# Substitutions in a minibinder against a MarR family regulator

The target is a MarR family transcriptional regulator from Corallococcus.

Target sequence: MAVSKSMVGLTAGLLVGGHKAARLLEVELEATGLSAGEAVLLSVLAAGPMTMTGVMSALHIGASTATSLVSRLEKHGYVRRSRNPEDGRSLLVAITGSGEVQCKAAEAAFTRLDAKLAEAGRDAVRGHHALMKRLNDLS

Starting binder sequence: MDEKEARKIADFLYKLIKSAPIEHRRRVLRNVDRIGLIKFGFNLKEDKVFRKYYYLIEKKIAEEEAEQ

Predicted structure:
């Protein structure tokens, strides 16, 4: 069976597919000026404030990436960092009012791209969810 | 999802919620579907097994608010 070729391609395909999805999302995001990573982070922070560790965990990213994304969003006024009143040793990252407006635009961009991706059909969407579930199990 | 998976996700979410100041914890809980779609790839509130844990987290947060 060509299982070895198709199975070897799953991981690399997910990695390259992520880059392709990011580039496509950035076309949809053009009016906002947000990168794909910034848009995803805003969407997570719209749930409520969280620590930098929480950001890293929610997005499955490293500290340097999280810091870079937060710093760029803070520079534009879309998020702010503050001391955590529950634990002064940690920082909270919270979305601002202008960040929430940008988040709605970002979510509209997600919706447009998701609609285009879903044109691959219901079996493709189900397959994506099955792989995500398997990745979650292994993580 | 199965029970083991639901408990693992619930533990993660509870820790995330607790890291927020107490006045924000209900907001984070209400919006777990956002986090579920992004981190786990599906809507957590629509999962029957996970829904039990959602209400357990809600109850625990309410108890913690009453203790303040």
């Amino acid at each position: 069976m060509a299982v070895s070729k198709s199975m070897v391609g799953l991981t690399a395909g997910l990695l390259v597919g992520g880059h392709k999805a990011a580039r496509l999302l950035e076309v949809e995001l053009e009016a906002t000026g947000l990168s794909a990573g910034e848009a995803v982070l805003l969407s997570v922070l719209a749930a409520g404030p969280m620590t930098m560790t929480g950001v890293m965990s929610a997005l499955h990213i490293g500290a340097s990436t999280a810091t870079s994304l937060v710093s760029r969003l803070e520079k534009h006024g879309y998020v702010r960092r503050s001391r955590n009143p529950e634990d002064g040793r940690s920082l909270l990252v919270a979305i601002t009012g202008s960040g929430e407006v940008q988040c709605k635009a970002a979510e509209a961009a997600f919706t447009r791209l998701d609609a285009k991706l879903a044109e691959a059909g219901r079996d493709a969407v189900r397959g994506h969810h099955a792989l995500m579930k398997r990745l979650n199990d292994l993580s | 999802m199965d029970e083991k998976e639901a408990r693992k996700i619930a533990d993660f979410l509870y820790k995330l919620i607790k890291s927020a100041p107490i006045e924000h914890r209900r907001r984070v809980l209400r919006n777990v579907d956002r986090i579920g779609l992004i981190k786990f790839g599906f809507n957590l509130k629509e999962d029957k097994v996970f829904r039990k844990y959602y209400y357990l987290i809600e109850k625990k947060i309410a108890e913690e608010e009453a203790e303040q």

All structures and binding outcomes here are computed predictions; none is measured in an experiment.

## P21W

The binder's Pro21 lies in a loop, resting against the target's Pro85 and Leu92. What happens when it becomes tryptophan?

Result: Computed binding goes down sharply, and the mutant cannot be placed reliably on the target. The large indole may not fit, or the loop may need proline's rigid backbone.

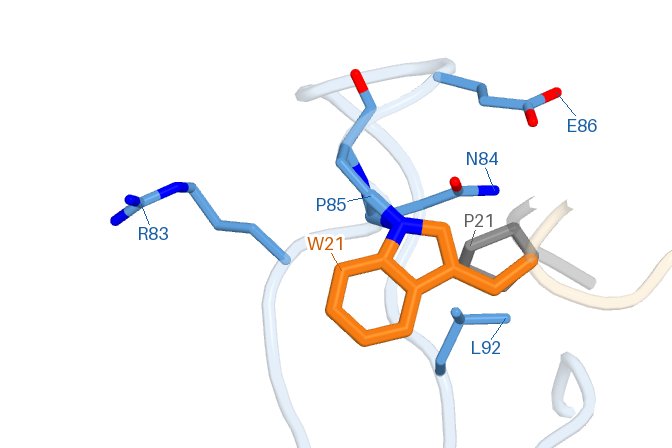
P21W, with the old side chain in gray, the new one in orange, and target residues including Pro85 and Leu92 in blue. Each close-up shows one of several predicted models, with close polar atoms joined by dashes; the text goes by what most predictions agree on, which may be fewer bonds.

## P21Q

How does glutamine, slimmer and polar, fare in place of the same proline beside the target's Pro85 and Leu92?

Result: This mutant is also far inferior by the score, with no dependable placement. Two unlike replacements lose, suggesting that proline's compact, constrained ring matters.

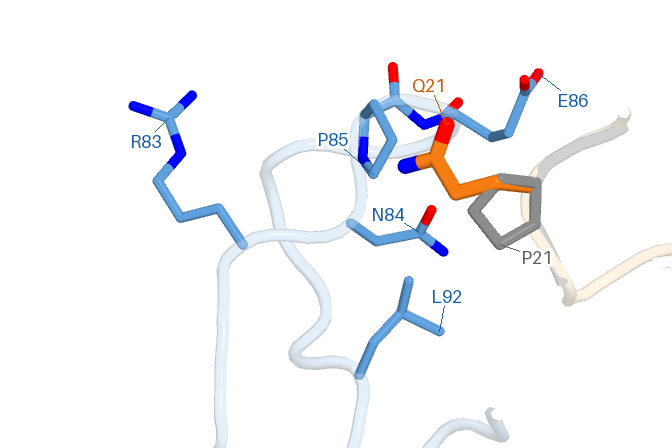
P21Q laid onto the parent's pose, near target Pro85, Glu86 and Leu92.

## I35V

Ile35, in the binder's second helix, touches the target's Ala47. What does shortening it to valine do?

Result: The substitution is expected to hurt, and the binding position becomes uncertain. Isoleucine's extra carbon may be needed to reach a partner as small as alanine.

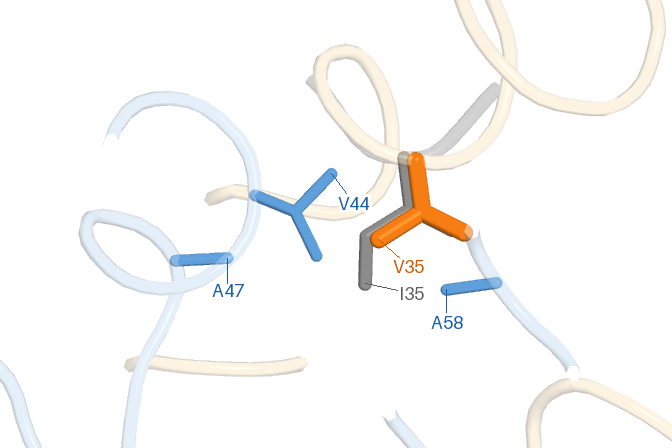
I35V beside target Val44, Ala47 and Ala58.

## E67K

Glu67, in the binder's third helix, has no lasting contact with the target. Does reversing its charge matter?

Result: Computed binding is about level, and the parent sequence stays. Lysine finds no steady partner either, probably because this position lies away from the interface.

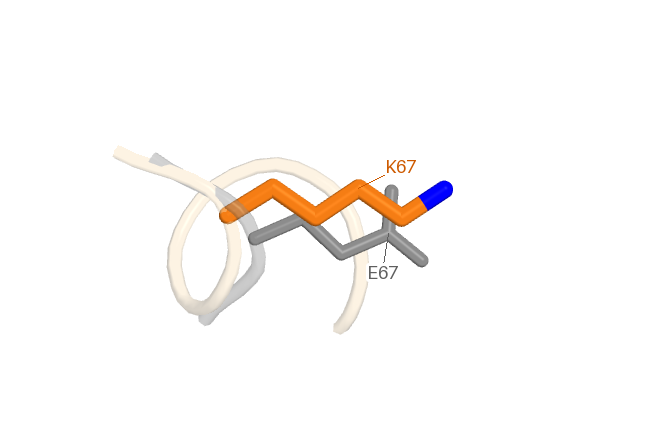
E67K, with no target residue near enough to draw.

## F42L

The binder's loop residue Phe42 only grazes the target's Asn136. What follows from replacing it with leucine?

Result: The mutant is superior by the score and becomes the parent sequence. Leu42 makes no persistent target contact, so the contacts do not explain the gain.

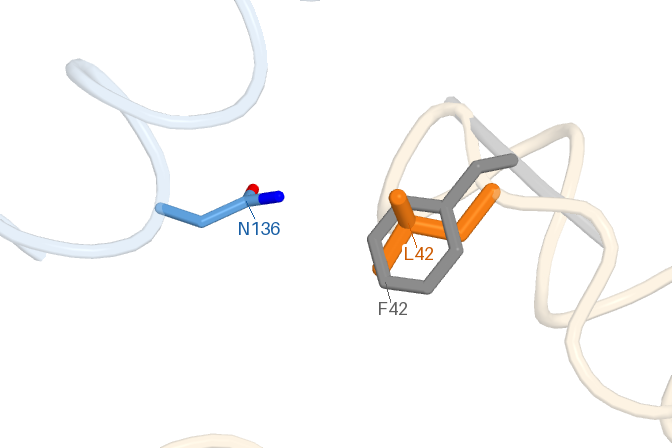
F42L next to target Asn136.

## N31Y

Asn31, in the binder's second helix, lies against the target's Ala47. How does tyrosine do here?

Result: Computed binding falls steeply, leaving no trustworthy model of the complex. The helix probably passes too close to the target here to admit an aromatic ring.

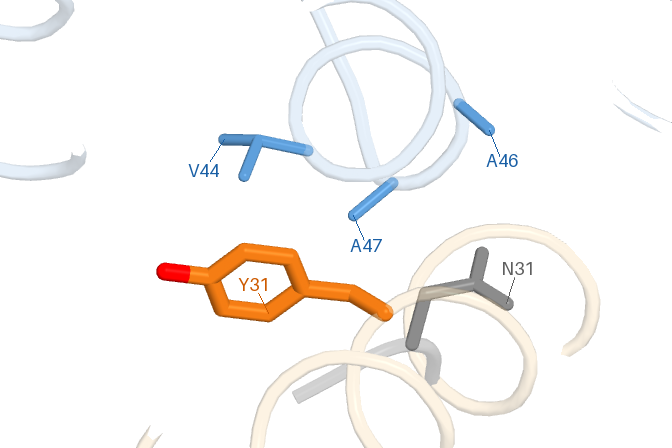
N31Y near target Val44, Ala46 and Ala47.

## R27K

Arg27, in the binder's second helix, hydrogen-bonds to the target's Ala46 backbone, touches its Gly48 and forms a salt bridge with its Glu100. What changes with lysine?

Result: The two are about even by the score, so Arg27 stays. Lysine keeps the Gly48 contact but loses the hydrogen bond and salt bridge, which suggests that those polar links add little.

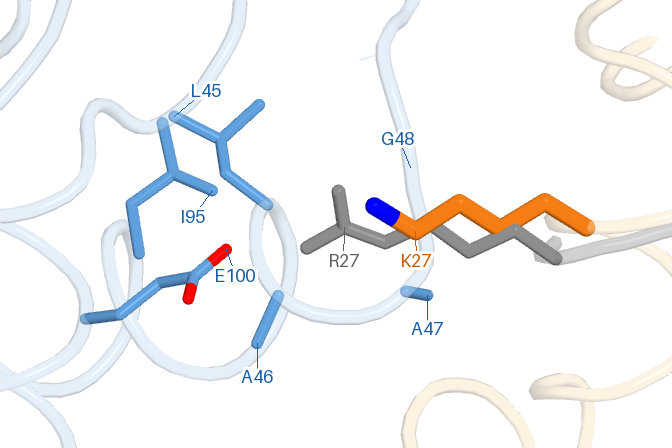
R27K among target Ala46, Gly48 and Glu100.

## R25M

Arg25, early in the binder's second helix, brushes the target's Glu86. What is the effect of an uncharged methionine?

Result: It is expected to hurt badly, and the binder has no clear placement. Despite the faint contact, arginine's positive charge may matter near acidic Glu86, or it may support the binder's own fold.

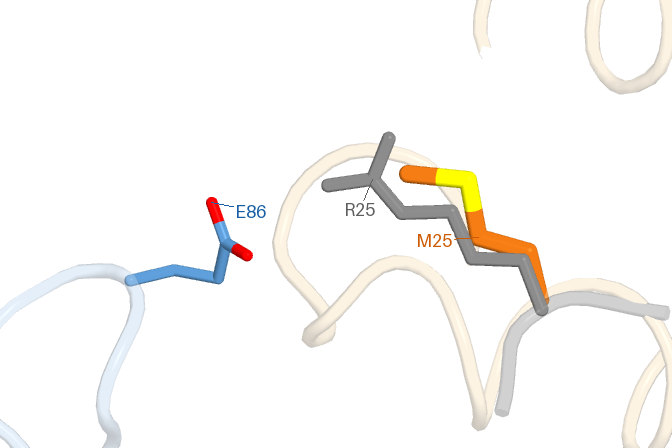
R25M laid onto the parent's pose, beside target Glu86.

## A20H/R34W

The binder's loop residue Ala20 skims the target's Pro49 and Glu86. Its Arg34, in the second helix, meets target Ala46 and Ala47 and forms a salt bridge with Glu107. What if they become histidine and tryptophan?

Result: The pair is far inferior by the score, with no reliable complex. Both add bulky rings, and tryptophan cannot form the salt bridge, but either substitution could be responsible.

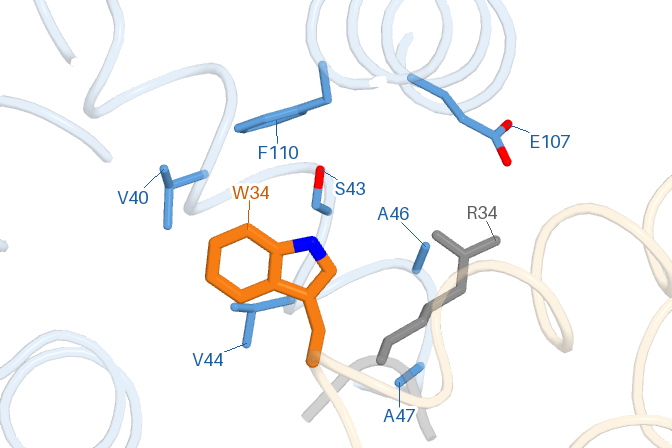
R34W near target Ala46, Ala47 and Glu107.

## F40V/G41A

Phe40 ends the binder's second helix, touching the target's Asn136 and making a backbone hydrogen bond to it. The binder's Gly41, in the next loop, has a backbone hydrogen bond to target His129. How do valine and alanine compare?

Result: Computed binding drops a long way, and the binder's position is unresolved. Valine may pack less well, or the turn may need glycine's flexibility; this mutant cannot separate the two.

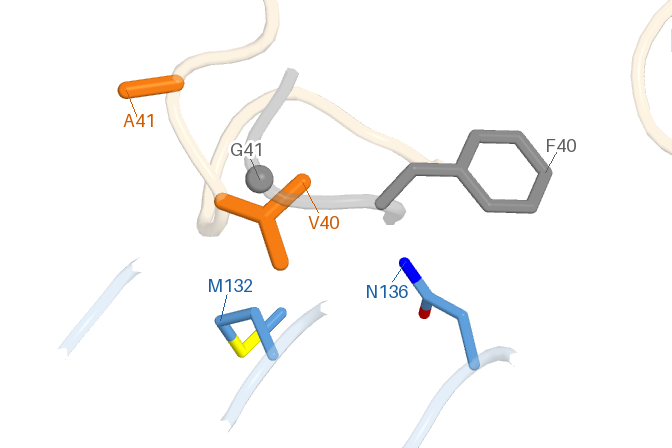
F40V/G41A laid onto the parent's pose, near target Met132 and Asn136.

## A20V

The binder's Ala20 makes only glancing contact with the target's Pro49 and Glu86. What does valine alone do in this loop?

Result: Computed binding goes up greatly, and A20V joins F42L in the parent sequence. Val20 nestles against target Met50 and Leu92, a hydrophobic patch that likely suits its short, branched side chain.

Elsewhere, binder Ile22 gains a backbone hydrogen bond to target Glu86, binder Ile35 reaches target Met50, and binder Lys39 hydrogen-bonds to target His60. Lys39 stops packing against target Ser57, and binder Val28 loses a backbone hydrogen bond with target Ala47.

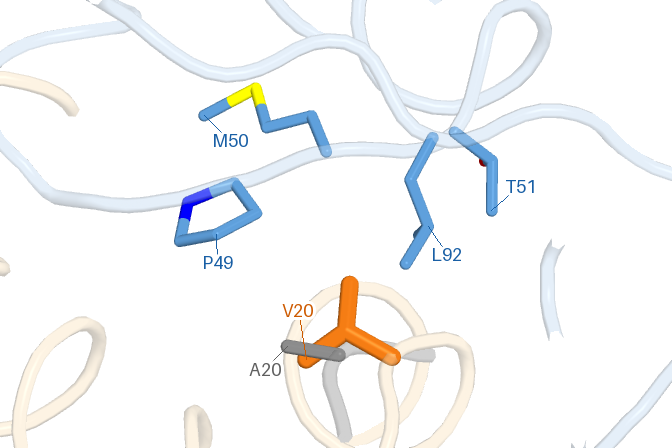
A20V beside target Pro49, Met50 and Leu92.

## H24Y

His24, in the binder's second helix, leans on the target's Pro49. Does a tyrosine ring make a difference?

Result: Computed binding hardly moves, and His24 is kept. Tyrosine also rests on Pro49, while binder Leu16 loses touch with target Met50. Either flat ring seems able to cover the proline.

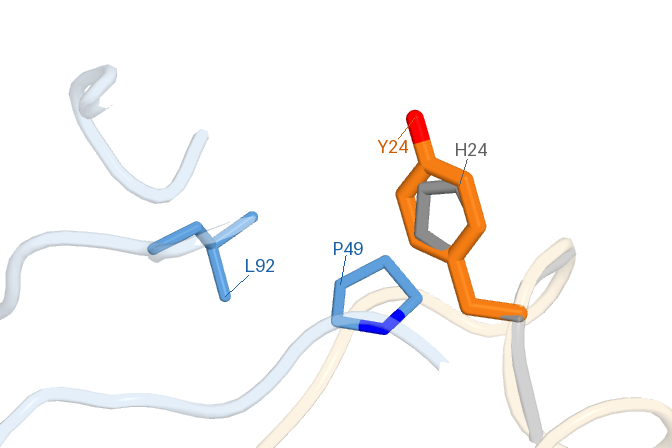
H24Y near target Pro49 and Leu92.

## I35V/I38E

In the binder's second helix, Ile35 now contacts target Ala47 and Met50, while Ile38 contacts target Ser43 and Val44. What happens with valine and glutamate in their places?

Result: Together they are expected to hurt severely, and no convincing complex emerges. I35V already hurts alone in the starting sequence, and glutamate may add the cost of burying a charge against nonpolar Val44.

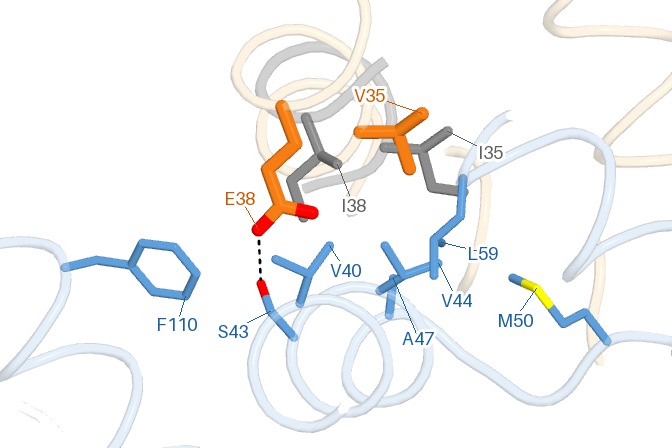
I35V/I38E facing target Ser43, Val44, Ala47 and Met50.

## F12W/I38V

Phe12, in the binder's first helix, touches the target's Ser57, and binder Ile38 sits on target Ser43 and Val44. How does the design fare with tryptophan at 12 and valine at 38?

Result: It is superior by the score, and both substitutions enter the parent sequence. Trp12 lies against target Ser57 and Ala58 and hydrogen-bonds to Ser57, plausibly through the ring NH that phenylalanine lacks. Val38 meets target Val40 and Val44, keeping that patch nonpolar.

Binder Arg27 also gains contact with target Ala47, while binder Leu16 parts from target Met50. Neither substitution is tested alone, so the credit cannot be divided.

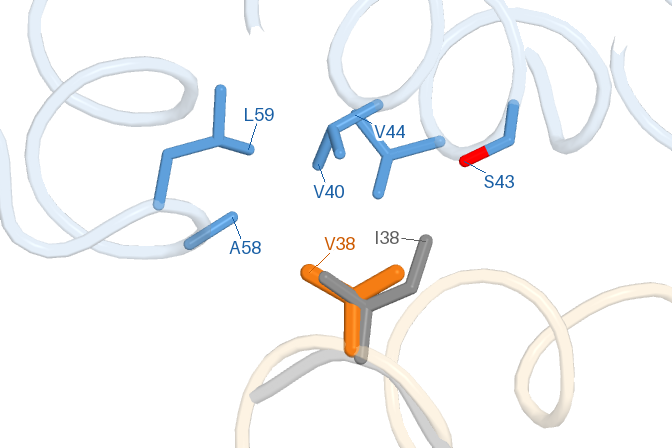
I38V beside target Val40, Ser43 and Val44.

## H24Y with Trp12 and Val38 present

The binder's His24 still rests on the target's Pro49. What does tyrosine do in this parent sequence?

Result: The mutant again roughly ties by the score and is not carried forward. Tyr24 keeps the Pro49 contact, and binder Arg27 adds a hydrogen bond to the target's Ala47 backbone, with no evident benefit.

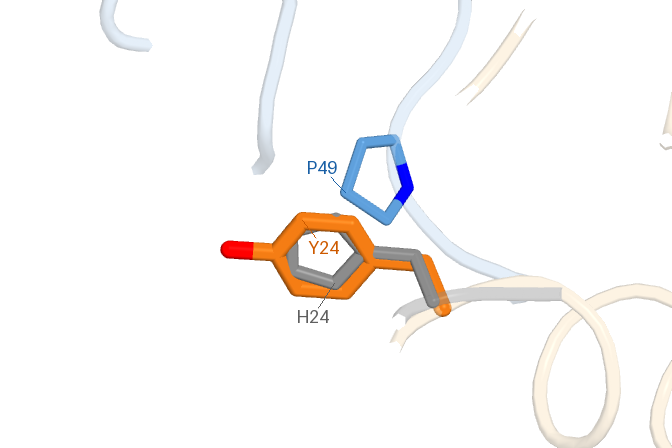
H24Y next to target Pro49.

## V20Y

The binder's loop residue Val20 sits against the target's Met50 and Leu92. What comes of enlarging it to tyrosine?

Result: Computed binding goes down heavily, and the binder lacks a dependable position. With valine superior to both alanine and tyrosine, the site appears to offer only modest room.

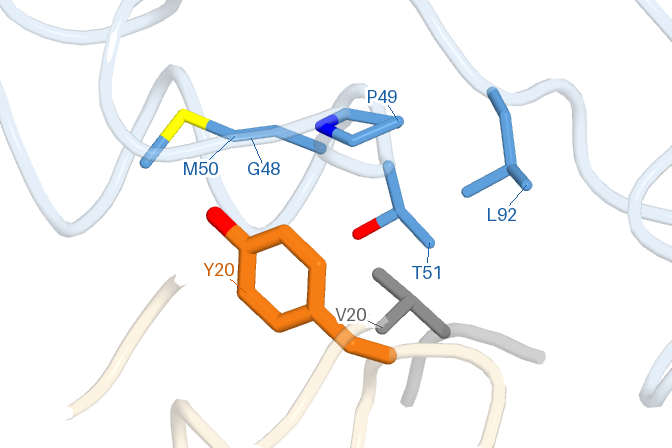
V20Y among target Pro49, Met50 and Leu92.

## The final design and what the predictions favor

The best design carries F12W/A20V/I38V/F42L. It is far superior to the start by the score, and its interface is predicted with confidence.

Final binder sequence: MDEKEARKIADWLYKLIKSVPIEHRRRVLRNVDRIGLVKFGLNLKEDKVFRKYYYLIEKKIAEEEAEQ

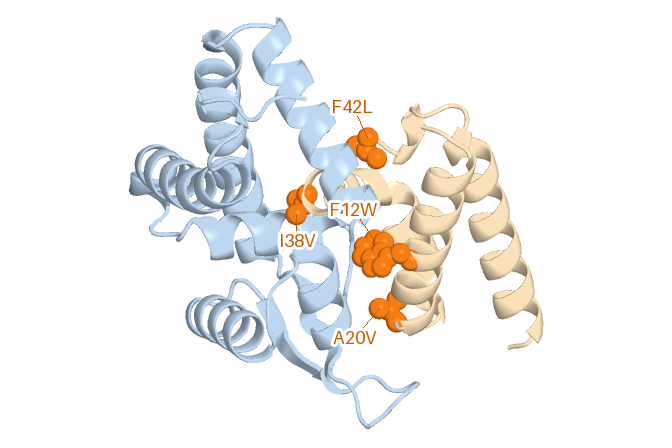
The whole final complex, with the target in pale blue, the binder in pale orange, and side chains changed from the start as orange spheres.

The predictions favor a compact binder loop, with valine at 20 against target Met50 and Leu92 and proline at 21 against target Pro85 and Leu92. Along the second helix they favor Arg25 near target Glu86, a small Asn31 over target Ala47, and Ile35 reaching target Ala47 and Met50. Nonpolar Val38, by target Val40 and Val44, is favored jointly with Trp12, by target Ser57. Leu42 is expected to help, for reasons the contacts leave open.

The binder's Arg34, paired with target Glu107, and its Phe40 and Gly41 seem worth keeping, though the evidence comes only from double mutants. There is more freedom elsewhere: histidine or tyrosine at 24, arginine or lysine at 27, and either charge at 67.

The predictions disfavor large rings at binder positions 20, 21 and 31, losing Pro21, shortening Ile35 and swapping Arg25 for methionine. A negative charge at 38 is probably also best avoided.